A nanobody against ZapA, substitution by substitution

The surface that this nanobody covers on the cell division protein ZapA, from the Nitrospinae/Tectomicrobia group, has three parts: a charged helix, the loop that follows it, and a strand hairpin with a phenylalanine at its turn. Everything said here about structures and binding comes from computed predictions, and none of it has been measured at the bench.

The target sequence: MEPNKVISVEIFGQQLHLKSAADPSYTAQLAEYVDGQIRKVSRQSNDPLKVVLLASMNIANELHEERKKQEETDEILSRRAESLLQRIERSF

The starting nanobody: QVQLQESGGGLVQAGGSLRLSCAVSGITFRIAAMYWYRQAPGKQRELVAIIFSSGRTDYADSAKGRFTISRDNTKNTVYLQMDNLKPEDTAVYYCNALTVAGSYWGQGTQVTVSS

Residues are numbered sequentially along each chain, without an antibody numbering scheme. In the starting model, the nanobody's CDR2 lies against the helix at target Arg39, Ser42 and Arg43. CDR1 touches target Ser42 and Gly13, while CDR3 spans hairpin residues Phe12 and Gln14 and loop residues Asn46 and Pro48. Each round alters the nanobody and is compared with the parent sequence, the best design up to that point.

Round 1 tries p.Ile31His + p.Asp58Tyr + p.Asn96Ile, which is predicted to diminish binding. In the parent, Ile31 rests on target Gly13, Asp58 forms a salt bridge with target Arg43, and Asn96 hydrogen-bonds to target Asn46. The variant cannot be placed reliably, so its contacts are unknown. Tyrosine lacks the negative charge and isoleucine cannot hydrogen-bond through its side chain, so either could contribute.

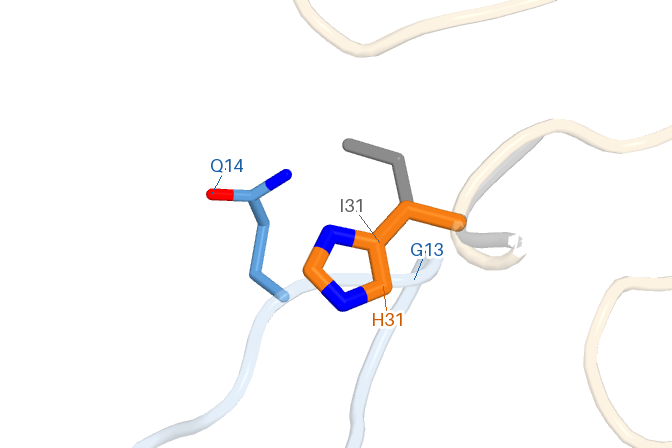
p.Ile31His overlaid on the parent pose near target Gly13 and Gln14, with the old side chain gray, the new one orange and target residues blue. Only one of the repeated predictions is pictured each time, with dashes for its possible hydrogen bonds; some don't hold up in repeat predictions, and the text doesn't count them.

In round 2, p.Ala32Thr + p.Leu98Ala + p.Ser103Ala is computed to be unfavorable. Ala32 has no stable contact, but Leu98 packs against target Phe12, Asn46 and Pro48, and Ser103 hydrogen-bonds to the backbone of that Asn46. The new pose is uncertain. The two alanines plausibly give up nonpolar bulk and a useful hydroxyl.

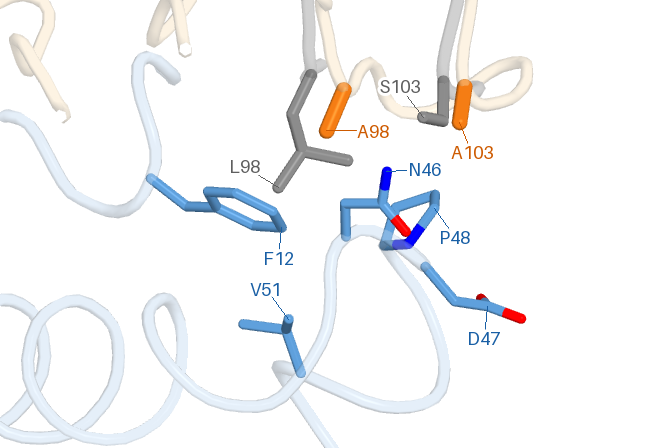
p.Leu98Ala and p.Ser103Ala on the parent pose, with target Phe12, Asn46 and Pro48.

With p.Ile31Tyr + p.Leu98Phe + p.Val100Leu in round 3, predicted affinity decreases. All three enlarge side chains that already touch the hairpin, including Val100 on target Phe12 and Gln14. Crowding is possible, but with no dependable pose it cannot be traced to one position.

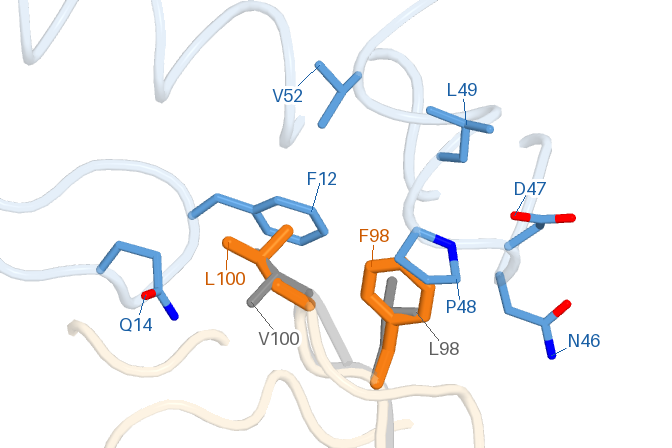
p.Leu98Phe and p.Val100Leu on the parent pose, with target Phe12, Gln14 and Pro48.

Round 4 brings p.Phe52Thr + p.Asn96Phe + p.Ser103Phe, and computed binding goes down. Threonine replaces a ring that lies on target Arg39 and Ser42, while phenylalanines replace two hydrogen-bond partners of target Asn46. The complex is poorly defined, but a polar patch is unlikely to welcome rings that cannot satisfy its donors and acceptors.

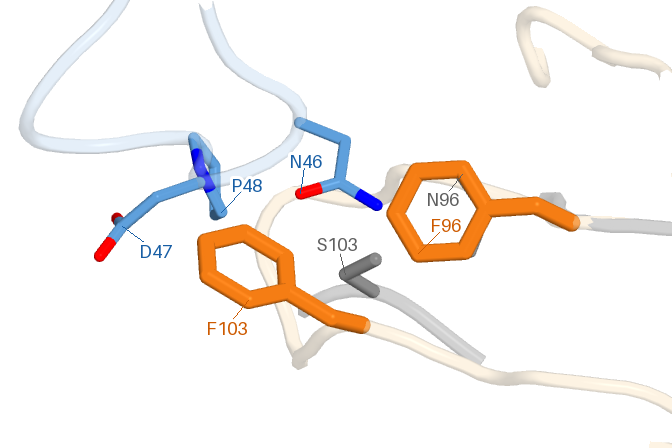
p.Ser103Phe and p.Asn96Phe on the parent pose, with target Asn46, Asp47 and Pro48.

Round 5 tests p.Gly102Ser, which leaves predicted binding about the same. Gly102, in CDR3, only grazes target Pro48, so there may be little to lose, although the serine variant's pose is uncertain. The substitution is not kept.

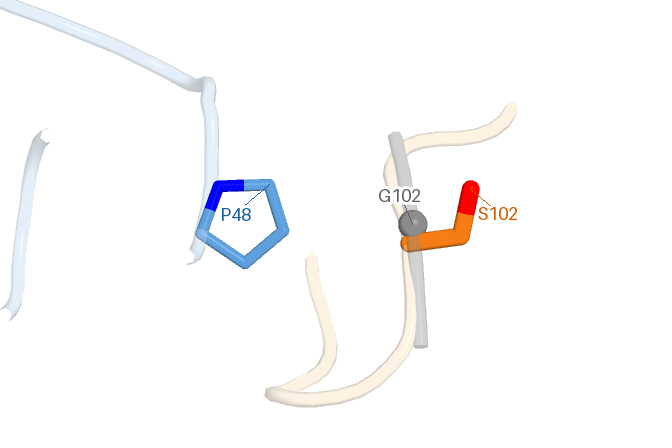
p.Gly102Ser beside target Pro48.

In round 6, p.Leu98Gln is expected to hurt. No trustworthy pose emerges, but this substitution comes alone, so the effect belongs to position 98. Leucine sits between the rings of target Phe12 and Pro48, where a polar amide would probably shed water without finding good hydrogen-bond partners.

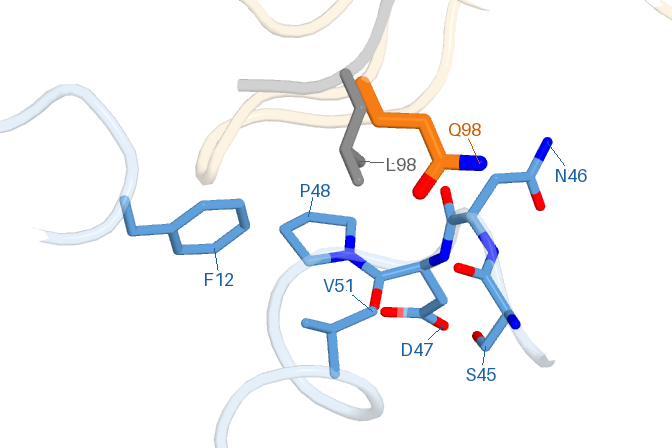
p.Leu98Gln on the parent pose, among target Phe12, Asn46 and Pro48.

Round 7 tests p.Arg56Tyr, which is predicted to boost binding. Arg56, in CDR2, forms a salt bridge with target Glu32 but also lies against the like-charged target Arg39. Tyrosine keeps the packing on Arg39 without the positive charge. Relief of that repulsion apparently outweighs losing both the salt bridge and a hydrogen bond from nanobody Ser53 to target Glu10. Tyr56 enters the parent sequence.

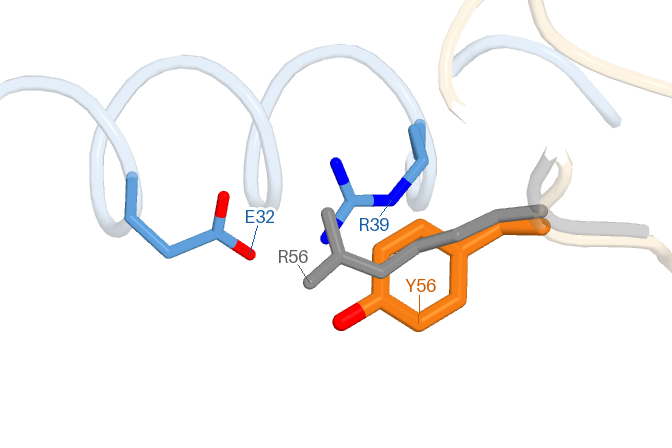
p.Arg56Tyr with target Glu32 and Arg39.

In round 8, p.Arg30Gly + p.Ile50Pro + p.Phe52Lys sends computed binding down sharply. Arg30 only brushes target Glu10 at this stage, whereas Ile50 and Phe52 cover the helix at target Arg39, Ser42 and Arg43. The variant has no reliable placement. Lysine would bring positive charge toward two arginines, and proline may distort the nanobody strand that carries it.

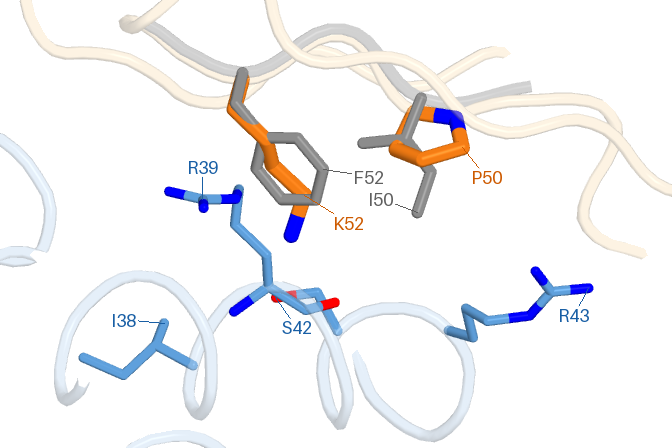
p.Phe52Lys and p.Ile50Pro on the parent pose, with target Arg39, Ser42 and Arg43.

Round 9 combines p.Arg30Asp + p.Ile31Ala + p.Tyr56Ala and is computed to be strongly unfavorable. The alanines trim side chains that pack on target Gly13 and Arg39, and aspartate puts a negative charge near target Glu10. Any of these could matter, and the uncertain pose does not separate them.

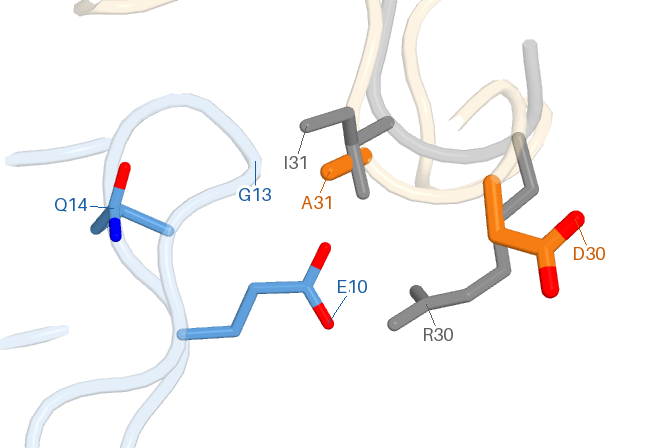
p.Ile31Ala and p.Arg30Asp near target Glu10, Gly13 and Gln14.

For p.Tyr35Asp + p.Ile50Thr + p.Tyr59Phe in round 10, predicted affinity decreases steeply. Nanobody Tyr35 hydrogen-bonds to the backbone of target Ser42 and packs on Ser42 and Asn46. Ile50 covers target Ser42 and Arg43, while Tyr59 makes only glancing contact here. The variant's position is unresolved, but shorter, more polar residues at 35 and 50 would probably leave the helix end poorly covered.

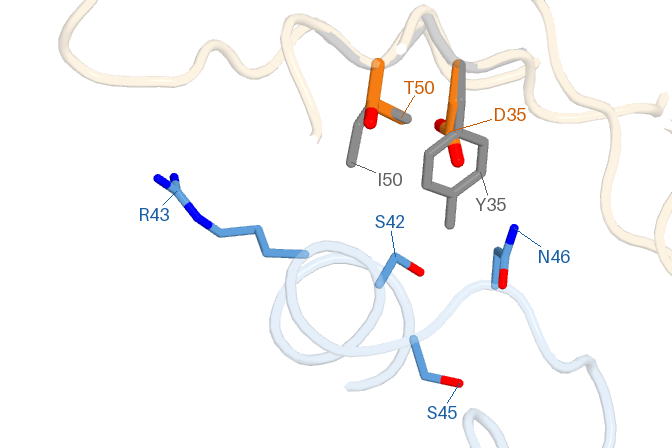
p.Tyr35Asp and p.Ile50Thr on the parent pose, with target Ser42, Arg43 and Asn46.

Round 11 tests p.Asp58Gly, which is expected to hurt considerably. Asp58 both packs against target Arg43 and pairs with its charge, and glycine can do neither. Although no dependable pose is obtained, this lone substitution suggests that the salt bridge is an anchor. Added backbone flexibility may also play a part.

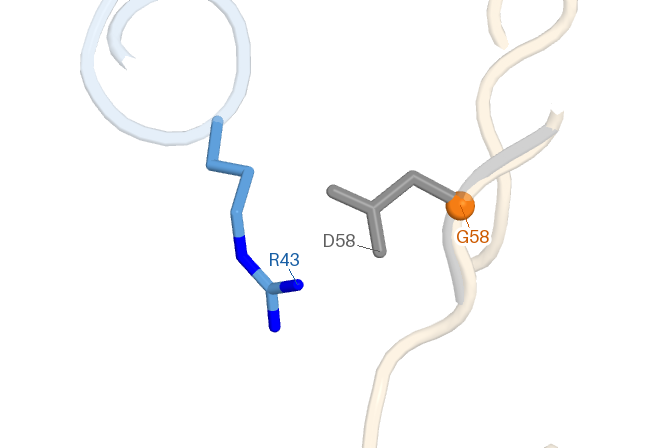
p.Asp58Gly on the parent pose, facing target Arg43.

In round 12, p.Leu98Met is predicted to boost binding greatly. Methionine retains the parent leucine's contacts with target Phe12, Asn46, Asp47 and Pro48 and also reaches Val51. Around it, nanobody Tyr37 and Asn96 gain packing on target Asn46, and Ser103 gains a hydrogen bond to it. A flexible, unbranched chain seems to let this whole region settle closer. Glutamine has a similar shape yet is unfavorable, so nonpolar character probably matters too. Met98 is carried forward.

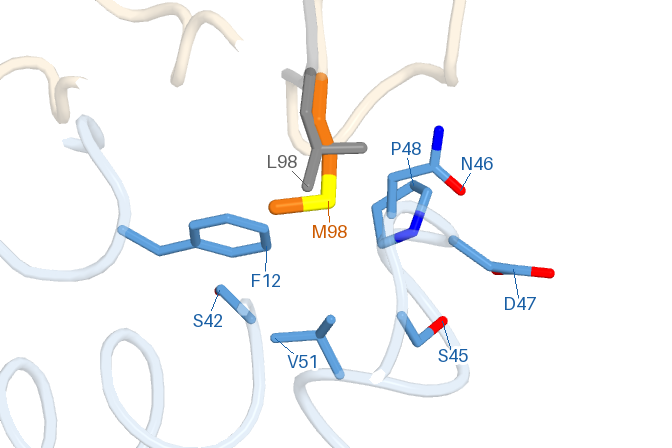
p.Leu98Met among target Phe12, Asn46, Asp47, Pro48 and Val51.

Round 13 tries p.Ala101Tyr, and computed binding is essentially unchanged. Ala101, in CDR3, has no lasting contact, and the much larger tyrosine merely skims target Gln14. Bulk that finds little surface to cover appears to add little, and the parent stays as it is.

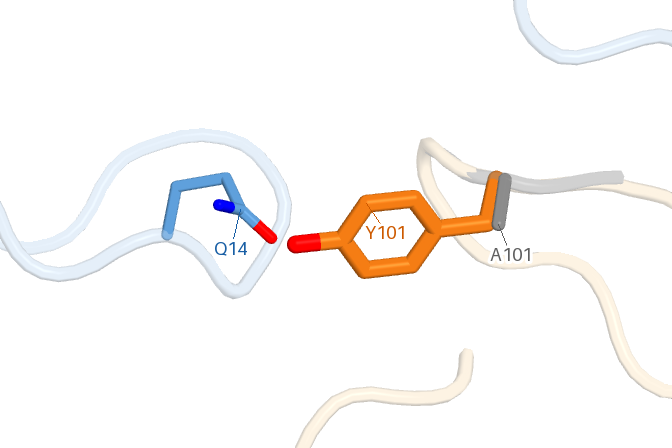
p.Ala101Tyr near target Gln14.

With p.Phe29Ser + p.Ala101Tyr + p.Gly102Arg in round 14, predicted affinity increases. The new side chains hardly explain this, since Ser29 stays clear of the target and Tyr101 and Arg102 only graze target Pro48. The changes lie elsewhere: Ala32 now packs on target Phe12, Tyr37 hydrogen-bonds to target Asn46, and Ser103 packs on that same residue. Meanwhile Ile31 leaves target Gly13, and Met98 leaves target Asp47 and Val51. The loops may have resettled. Tyr101 alone is neutral, which points to the other two substitutions or to the combination. All three join the parent sequence.

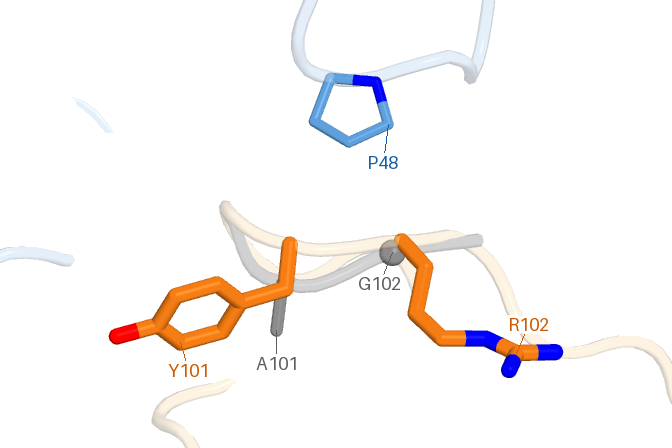
p.Gly102Arg and p.Ala101Tyr near target Pro48.

Round 15 introduces p.Phe52Ala + p.Asn96Gly + p.Ser103Gly, which is predicted to diminish binding severely. It removes the ring on target Arg39 and Ser42, along with two side chains that pack on and hydrogen-bond to target Asn46. The pose becomes uncertain. As in round 4, these three positions change together, so their individual worth remains unknown.

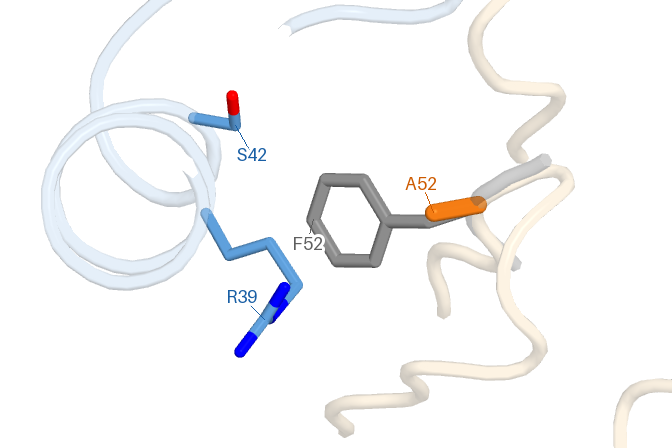
p.Phe52Ala on the parent pose, with target Arg39 and Ser42.

In round 16, p.Tyr35Asp by itself is computed to be highly unfavorable. The parent's tyrosine hydrogen-bonds to the backbone of target Ser42 and Ser45 and packs on Ser42 and Asn46, whereas the aspartate holds no stable contact. Tyr37 and Asn96 also lose their hydrogen bonds to target Asn46, and Ile50 comes off target Arg43. New packing of nanobody Trp105 on Asn46 does not compensate. The tyrosine thus seems to support its neighbors as well, and its loss may account for much of round 10.

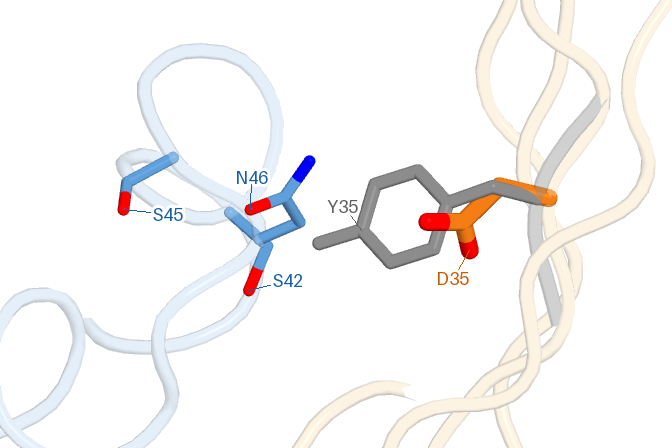
p.Tyr35Asp with target Ser42, Ser45 and Asn46.

Round 17 tries p.Arg30Phe + p.Ser54Thr + p.Tyr101Phe, and computed binding goes down. In this parent, Arg30 forms a salt bridge with target Glu10 and a hydrogen bond to the backbone of target Gly13. Phenylalanine offers only packing on Gly13. Positions 54 and 101 touch the target lightly both before and after, so the lost polar contacts are the likeliest cause, though this is not tested alone.

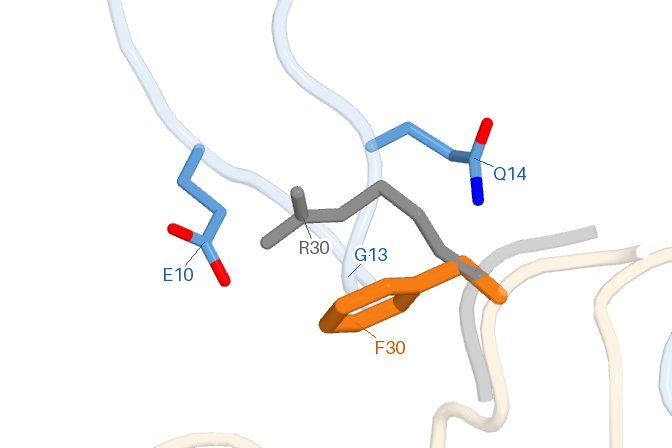
p.Arg30Phe with target Glu10, Gly13 and Gln14.

The best design overall is the one from round 14, carrying p.Phe29Ser + p.Arg56Tyr + p.Leu98Met + p.Ala101Tyr + p.Gly102Arg. It is predicted to bind far better than the starting nanobody, and its interface is modelled with confidence. In that model, Tyr56 also hydrogen-bonds to target Glu32, and the bond from Ser53 to target Glu10 is restored.

The final sequence: QVQLQESGGGLVQAGGSLRLSCAVSGITSRIAAMYWYRQAPGKQRELVAIIFSSGYTDYADSAKGRFTISRDNTKNTVYLQMDNLKPEDTAVYYCNAMTVYRSYWGQGTQVTVSS

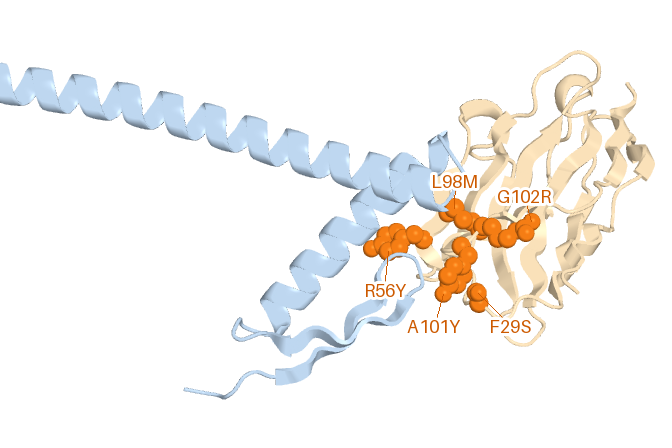
The final complex, with the target pale blue, the nanobody pale orange and side chains that differ from the start as orange spheres.

Along the ZapA helix, the predictions favor an aspartate at nanobody position 58 for target Arg43 and a neutral aromatic at 56 for target Arg39. Where the helix ends, they favor a tyrosine at 35 that reaches the target backbone. Between target Phe12 and Pro48, they favor a flexible nonpolar side chain at 98, with methionine the best of those tried. Single substitutions support each of these choices.

Less directly, the models favor nonpolar cover from nanobody Ile50, Phe52 and Val100, hydrogen bonds from Tyr37, Asn96 and Ser103 to target Asn46, and Arg30 opposite target Glu10. Positions 101 and 102 appear tolerant. The predictions argue against positive charge beside the target's arginines, a polar group at 98, shortening the side chains at 35 or 58, and trading away the hydrogen-bond partners of target Asn46.